# Mutating a minibinder against a Meiothermus nucleotidyltransferase family protein

The target is a nucleotidyltransferase family protein from an unclassified Meiothermus, possibly just one domain of it.

Target sequence: MEFLSEQKRAALAELCREYGVVRLEVFGSAARGHDFGPDSDVDLLVRFAAGVNLGPWLSRYFELKERLEALLGRRVDLITDGGQLKPRFLEAIRNDRVLLYGEQNQAVA

Starting binder: MSAEEIVKKMAKEFERKARKFLRMQMGGDDDDDDDDDDDDDIKEVGRKLSKEYRELKEMVKKYLG

A model of the two together, with the target as the first chain:
Amino acid sequence: MEFLSEQKRAALAELCREYGVVRLEVFGSAARGHDFGPDSDVDLLVRFAAGVNLGPWLSRYFELKERLEALLGRRVDLITDGGQLKPRFLEAIRNDRVLLYGEQNQAVA
Amino acid sequence: MSAEEIVKKMAKEFERKARKFLRMQMGGDDDDDDDDDDDDDIKEVGRKLSKEYRELKEMVKKYLG
Repeated sequence: MEFLSEQKRAALAELCREYGVVRLEVFGSAARGHDFGPDSDVDLLVRFAAGVNLGPWLSRYFELKERLEALLGRRVDLITDGGQLKPRFLEAIRNDRVLLYGEQNQAVA
Repeated sequence: MSAEEIVKKMAKEFERKARKFLRMQMGGDDDDDDDDDDDDDIKEVGRKLSKEYRELKEMVKKYLG
């Protein structure tokens, strides 16, 4: 993944730990690569640990989004996965999801 | 109403909007069942809330903190 260097992967993992993230995936054009341009947003799917406190007025959610944008140098659309995502949405991104942080060890060549 | 009370009210209203936004992302129930364009609407709402969050953060620092 060209927008995410080895150094950025380490920083991304630290952000995830800091904000109680248990899984972070990229999907959409950034995951596909072939229709991802210099002005493309990065679509991320985030799952927070159970019981994590997102702070007053969800400040930690928006802070995480801003820090990910700074890290990646791009706008980020951050979608939360609380276990109730529509099945149609999950099916639409099934083959265009790449794990960035979490328990799966799937690699994308 | 004091500036402090106004800012606290703005923060409470923002939190209500942000929690609704999270429910929309997670596919929660809503009376408006126009989900053909949900992806575009959700991204636009997210961008507007990010801008509002930055403005609220500045006001909270100035008047409450």

All structures and binding effects here were predicted rather than measured, so treat them as plausible guesses.

## R19H/D39L

In the starting binder, R19 rested against target L58, while D39 had no lasting contact. The predicted effect of R19H/D39L was stronger binding, and this mutant became the incumbent.

H19 lost touch with the target, but L39 settled against target F27, I79 and F89, and binder R47 gained a salt bridge to target D41. Covering a hydrophobic patch with leucine in place of a carboxylate is the most plausible explanation, though neither mutation was tested alone.

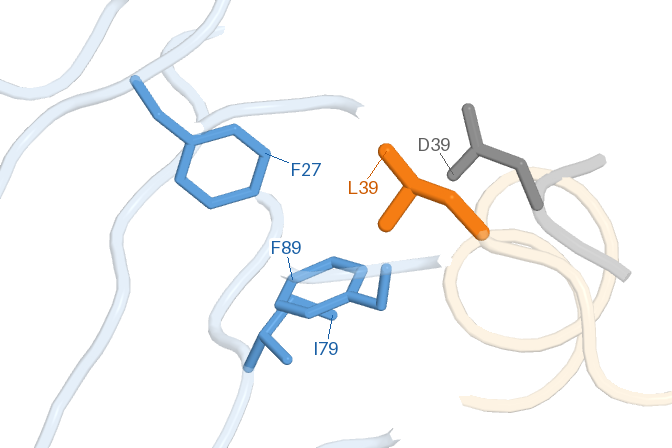
D39L beside target F27, I79 and F89, with the old side chain gray, the new one orange and target residues blue. Only one of the repeated predictions is pictured each time, with dashes for its possible hydrogen bonds; the description keeps to bonds found in a majority of the models.

## E15D/F21L/K57R

On the binder's first helix, E15 touched target W57 and F21 touched target Y61; on the second, K57 paired with target E66. The predicted hold on the target became tighter, so all three mutations were kept.

D15 added a hydrogen bond to the backbone of target W57, and R57 bridged target E63 as well as E66. L21 only grazed target Y61 and F62, while binder Q25 gained a hydrogen bond to that tyrosine. The added polar contacts may have outweighed the lost aromatic packing.

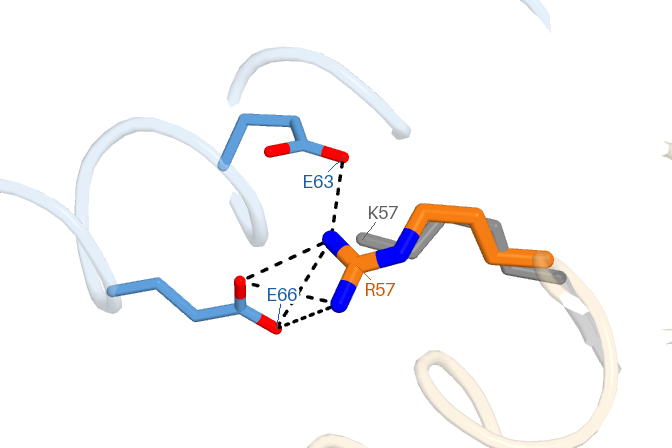
K57R with target E63 and E66.

## A11P/A18M/L22V

These all sat in the binder's first helix: A11 against target W57, A18 against target L58 and F62, and L22 against target L58 and T80. The mutations severely compromised predicted affinity.

No reliable bound structure emerged, so there were no contacts to inspect. Proline disrupts helices, methionine may have crowded a space suited to alanine, and valine has less reach than leucine. Any could have contributed.

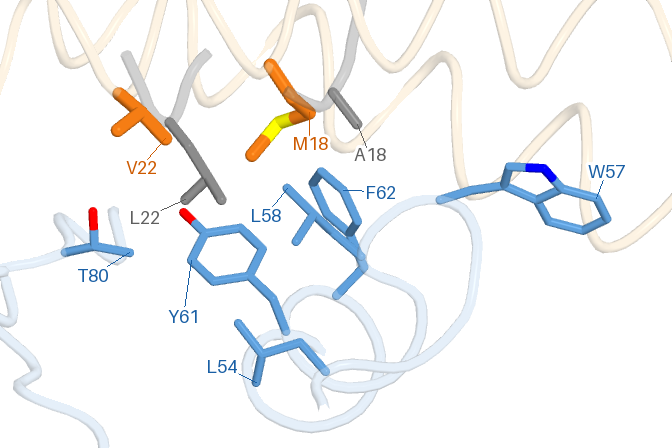
A18M/L22V among target L54, W57, L58, Y61, F62 and T80.

## D34E/Y53F/E55V

Binder Y53, in the second helix, lay across target W57, S59, F62 and E63, hydrogen-bonding to the last. Loop residue D34 brushed target K86, and E55 had no regular partner. Judged against the incumbent, this mutant conferred improved predicted binding, and it took over.

F53 lay against target S59, F62, E63 and E66, while E34 and V55 made no stable contact. Binder D36 gained a salt bridge to target R88, and R57 lost its bridge to target E63. Perhaps the ring mattered more than the hydroxyl, which is costly to bury.

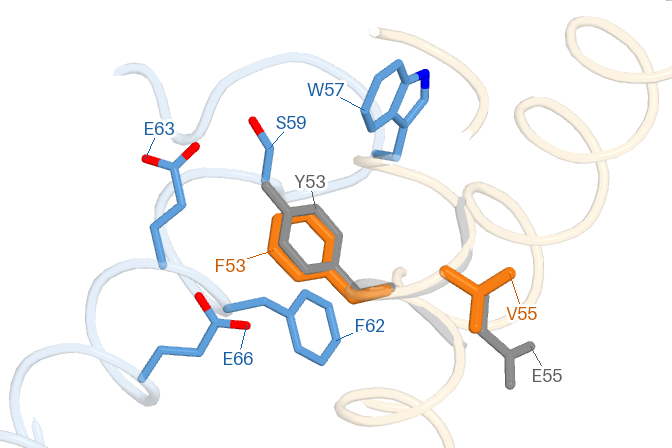
Y53F/E55V with target W57, S59, F62, E63 and E66.

## Q25G/R47K/F53Y

Binder Q25 hydrogen-bonded to target Y61, T80 and the backbone of L78 and T80. R47 bridged target D41 and D77, close to the like-charged R75, and F53 covered the surface around target F62. In this variant, predicted recognition was poorer than in the incumbent.

G25 gave up that network for a backbone hydrogen bond to target K86, and K47 reached only target D41. Y53 restored its bond to target E63. The polar losses at 25 and 47 probably hurt, so the tyrosine cannot be judged separately.

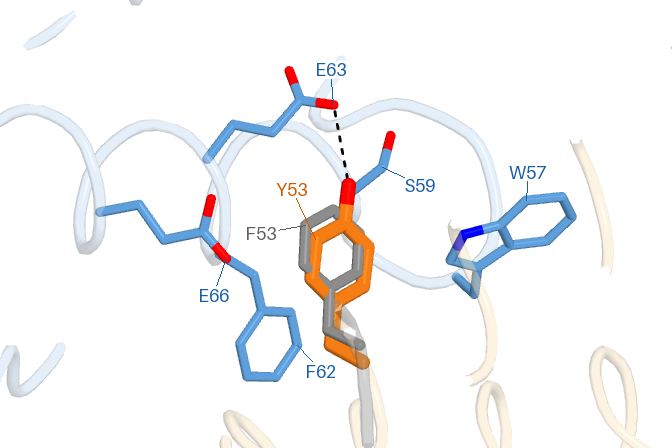
F53Y with target W57, S59, F62, E63 and E66.

## K43R/F53N/V60I

Along the binder's second helix, K43 bridged target D43 and touched D77, F53 spanned target S59, F62, E63 and E66, and V60 met target W57. Modelled binding deteriorated sharply.

R43 paired with both target aspartates and I60 still met the tryptophan, but N53 touched only target F62. Losing the broad aromatic face seems the clearest cost, and an added salt bridge did not compensate.

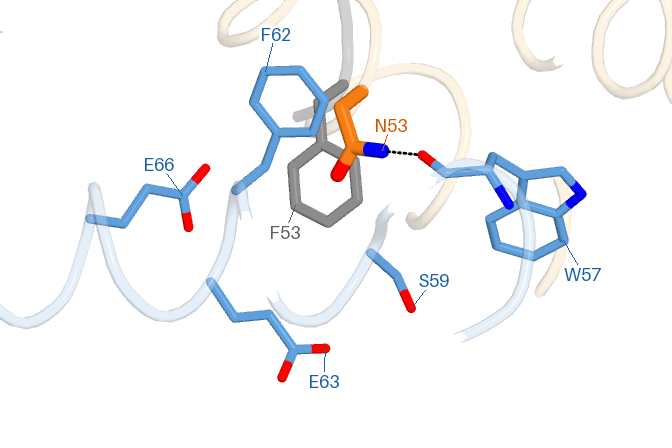
F53N with target W57, S59, F62, E63 and E66.

## L39V/K43M/V60Q

Binder L39 leaned on target F89, K43 paired with target D43, and V60 sat against target W57. The predicted effect was much weaker binding.

V39 and Q60 kept those neighbors, while M43 lay against target F27, D43 and D77 with no salt bridge. The chemistry looked mismatched, with a nonpolar side chain against carboxylates and an amide against an aromatic ring.

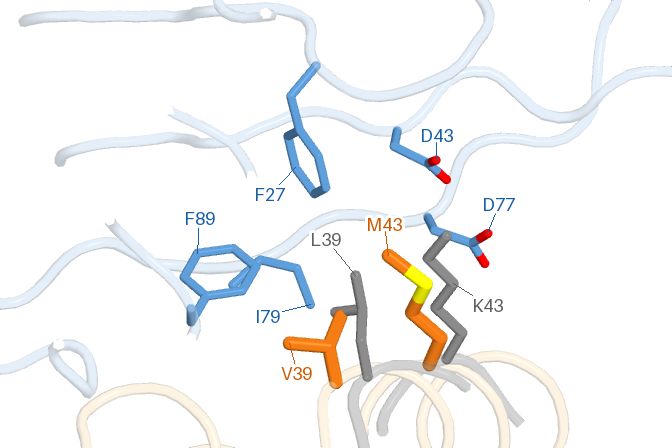
K43M/L39V with target F27, D43, D77, I79 and F89.

## K12R/D36A/E44A

Of these binder residues, only D36 engaged the target, through a salt bridge from the loop to target R88. The predicted hold was neither tighter nor looser, and the incumbent stayed.

None of the replacements made a lasting contact. The bridge therefore looked dispensable, as exposed ion pairs on flexible loops often are.

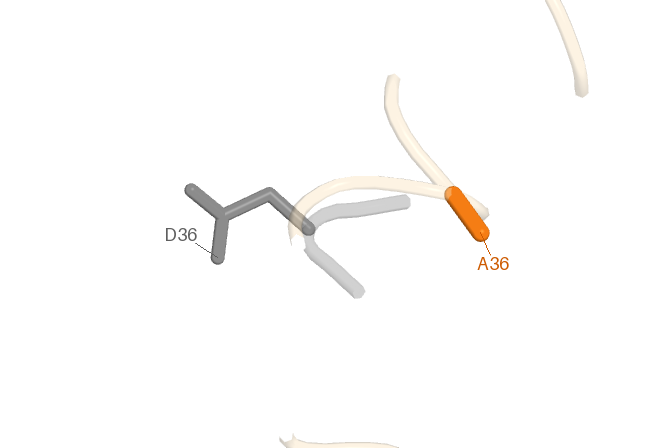
D36A, with the old binder laid onto the new pose and no target residue near enough to draw.

## D37T/K43F/L56H

Binder D37 and K43 formed salt bridges with target K86 and D43 respectively, and L56 rested on target W57. These mutations greatly reduced predicted affinity.

T37 only skimmed the lysine, and H56 put a more polar group on the tryptophan. F43 touched target F27, D43, D77 and I79, but covering carboxylates without offering them a polar partner was probably expensive.

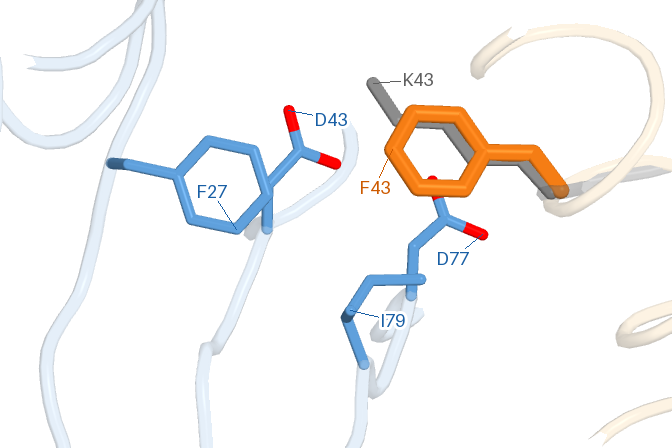
K43F with target F27, D43, D77 and I79.

## D15R/L39Y/V60K

Binder D15 hydrogen-bonded to the backbone of target W57, V60 touched the same residue, and L39 contacted target F89. Against the incumbent, the mutant showed greatly diminished predicted binding.

R15 and K60 both touched the tryptophan, but the hydrogen bond was gone. Y39 reached target F27, I79 and F89, while binder A18 and H19 lost contact with target F62 and L58 respectively. The larger side chains may have unseated the first helix.

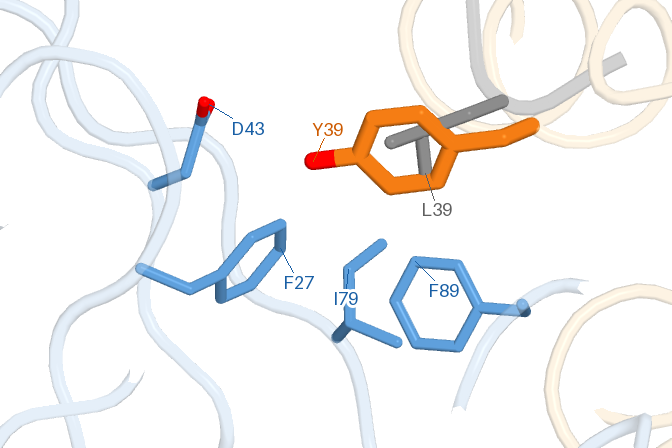
L39Y with target F27, D43, I79 and F89.

## L21I/K43R/R47F

Binder L21 grazed target Y61 and F62, while K43 and R47 between them paired with target D41, D43 and D77. Predicted recognition was far poorer than in the incumbent.

I21 made no stable contact. R43 again bridged target D43 and D77, but F47 merely lay against target R75. Leaving target D41 without its partner was a likely cost, though arginine at 43 may also have fitted badly.

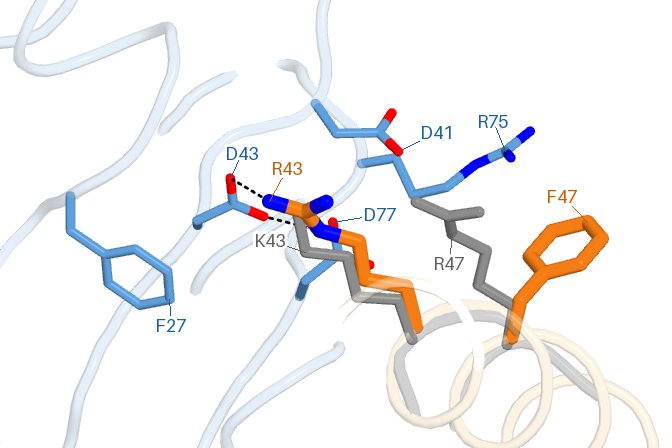
K43R/R47F with target F27, D41, D43, R75 and D77.

## D15E/D36K/K43E

Binder D15 bonded to the backbone of target W57, D36 paired with target R88, and K43 paired with target D43. Computed binding fell off steeply.

E15 lost the hydrogen bond, and K36 found no partner. E43 brought negative charge close to target D41 and D77, and binder R47 lost its bridge to the latter. Repulsion in this acidic cluster is the obvious suspect.

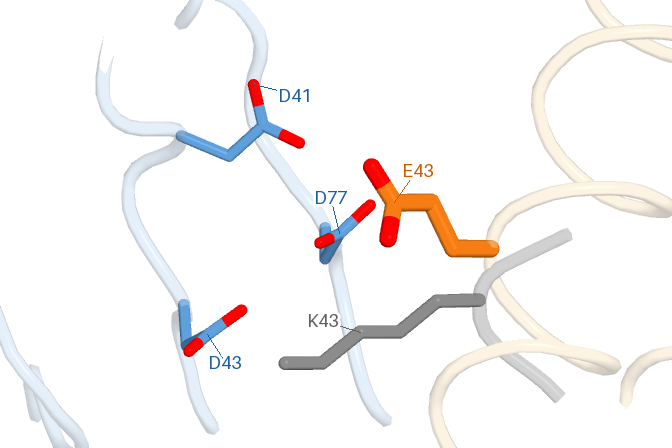
K43E with target D41, D43 and D77.

## A11R/D33N/R54M

Binder A11 touched target W57, R54 lay against target E66, and D33 had no consistent contact. The computed effect was weaker binding.

R11 still touched the tryptophan, but binder D15 lost its hydrogen bond there and V60 lost its packing. M54 hardly reached the glutamate, and N33 remained unengaged. The long arginine may have disturbed the fit around target W57.

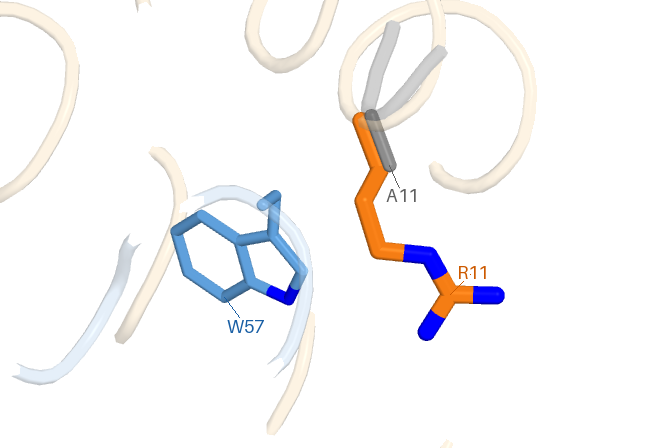
A11R next to target W57.

## E13D/K51R/G65Q

Binder E13 in the first helix, K51 in the second and G65 at the C terminus all lacked lasting target contacts. The predicted hold became tighter, making this the new incumbent.

The replacements stayed off the interface too, and the bridge from binder D36 to target R88 disappeared. The contacts do not explain this gain.

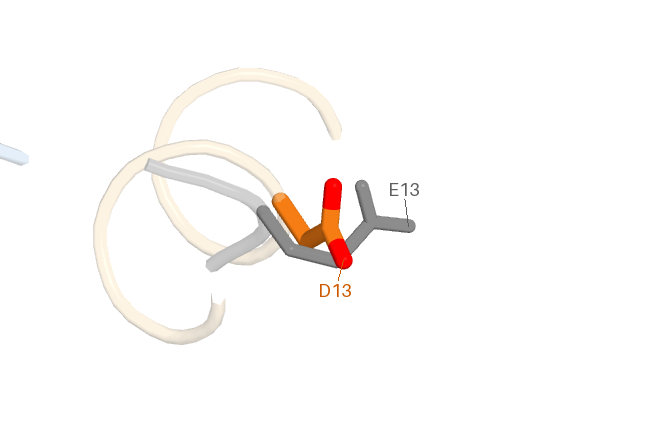
E13D, with no target residue near enough to draw.

## F14Y/Q25L/L39I

Binder F14 sat against target W57 and F62, Q25 bonded to target Y61, L78 and T80, and L39 covered target F27, I79 and F89. The mutations badly compromised predicted affinity.

Y14 hydrogen-bonded to the backbone of target W57, a bond binder D15 lost, and left target F62. L25 touched target Y61 and T80 but had only a backbone hydrogen bond, and I39 missed target I79. Both packing and polar complementarity appear to have suffered.

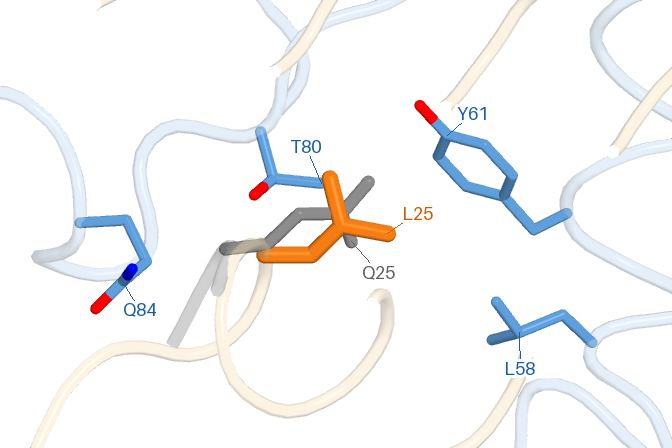
Q25L with target L58, Y61, T80 and Q84, the old binder laid onto the new pose.

## F14Y/L39I/R47K

Binder F14 and L39 had the contacts just described, and R47 bridged target D41 and D77. Relative to the incumbent, predicted binding was greatly diminished.

Y14 kept both aromatic neighbors this time, but I39 touched only target F89 and K47 paired only with target D41. With Q25 intact, the result suggested that even conservative swaps can be costly here, perhaps because isoleucine branches differently from leucine and lysine lacks arginine's broad charged head.

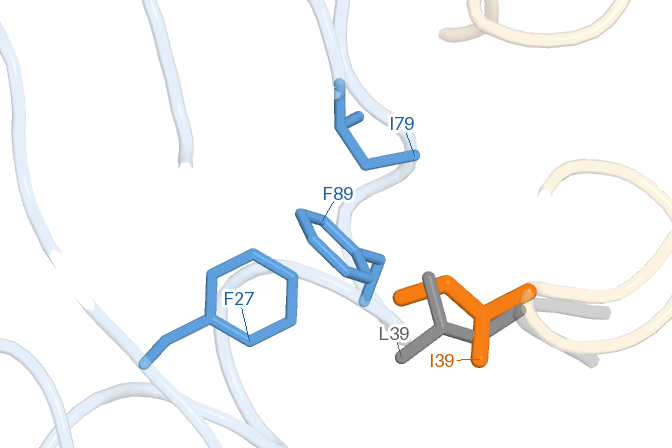
L39I with target F27, I79 and F89.

## L21H/K43N/R57K

Binder L21 touched target F62, while K43 and R57 formed salt bridges with target D43 and E66 respectively. Predicted recognition was about equal to that of the incumbent, which was retained.

H21 brushed target Y61, K57 kept the bridge, and N43 hydrogen-bonded to target D77. Positive charge at 43 thus seemed optional, provided a compact hydrogen-bond donor took its place.

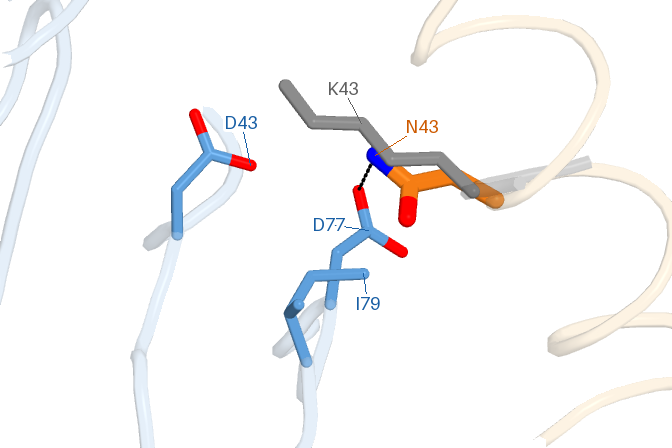
K43N with target D43, D77 and I79.

## E4K/G28E

Neither binder E4, early in the first helix, nor G28, in the loop, had a regular target partner. Modelled binding held steady, and neither mutation was kept.

K4 stayed clear of the target and E28 only just reached target Q84, consistent with both positions being peripheral.

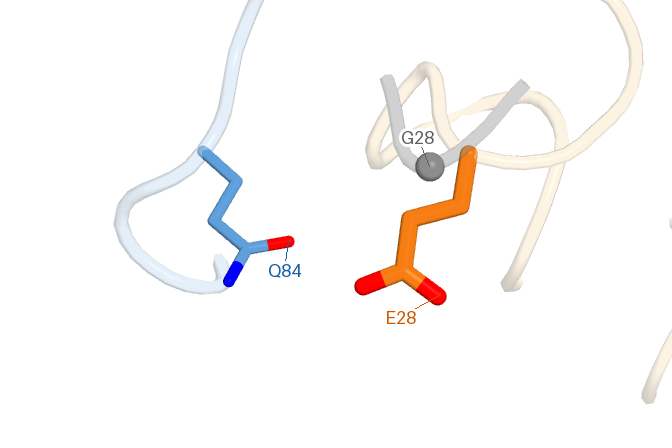
G28E near target Q84.

## D15E/H19R/Q25M

Binder D15 bonded to the backbone of target W57, H19 rested on target L58, and Q25 bonded to target Y61, L78 and T80. The predicted effect was weaker binding.

E15 again lost the backbone bond, and R19 scarcely touched the leucine. M25 lay against target I79 and T80 without hydrogen bonding, suggesting that similar size could not substitute for glutamine's amide.

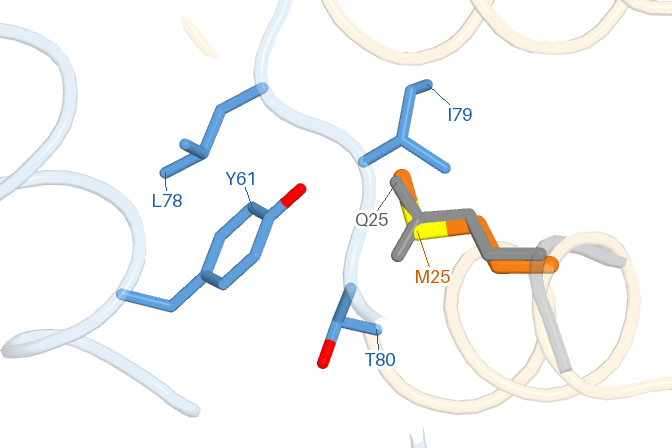
Q25M with target Y61, L78, I79 and T80.

## The final design

The best design was the E13D/K51R/G65Q mutant, which also carried R19H/D39L, E15D/F21L/K57R and D34E/Y53F/E55V. It was predicted to bind far better than the starting binder, with a confidently modelled interface.

Final binder: MSAEEIVKKMAKDFDRKAHKLLRMQMGGDDDDDEDDDDLDDIKEVGRKLSREFRVLREMVKKYLQ

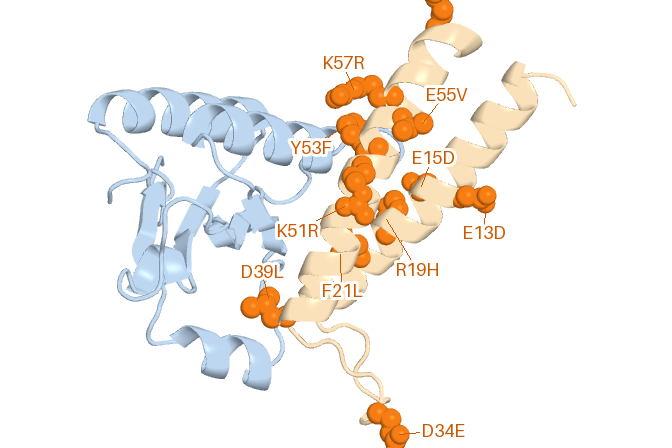
The final complex, with the target pale blue, the binder pale orange and side chains that differ from the start as orange spheres.

## What this target wants

Mutations always came in groups, so these preferences are inferences. The predictions favor a snug nonpolar face against target W57, L58 and F62, built from binder A11, F14, A18, L22, L49, F53, L56 and V60. They also favor leucine at binder 39 over target F27, I79 and F89; every mutant with valine, isoleucine or tyrosine there fared far worse.

The favored polar residues are binder D15 for the backbone of target W57, and Q25 for target Y61, T80 and the L78 backbone. The target's D41, D43 and D77 cluster appears best served by binder R47 together with lysine or asparagine at 43. Either arginine or lysine at binder 57 can pair with target E66, and binder D37 pairs with target K86.

The predictions argue against acidic, nonpolar or arginine side chains at binder 43, against losing the amide at 25 or the ring at 53, and against proline in the first helix or extra bulk around target W57. Binder positions 4, 12, 28, 36 and 44 looked tolerant of the changes tried.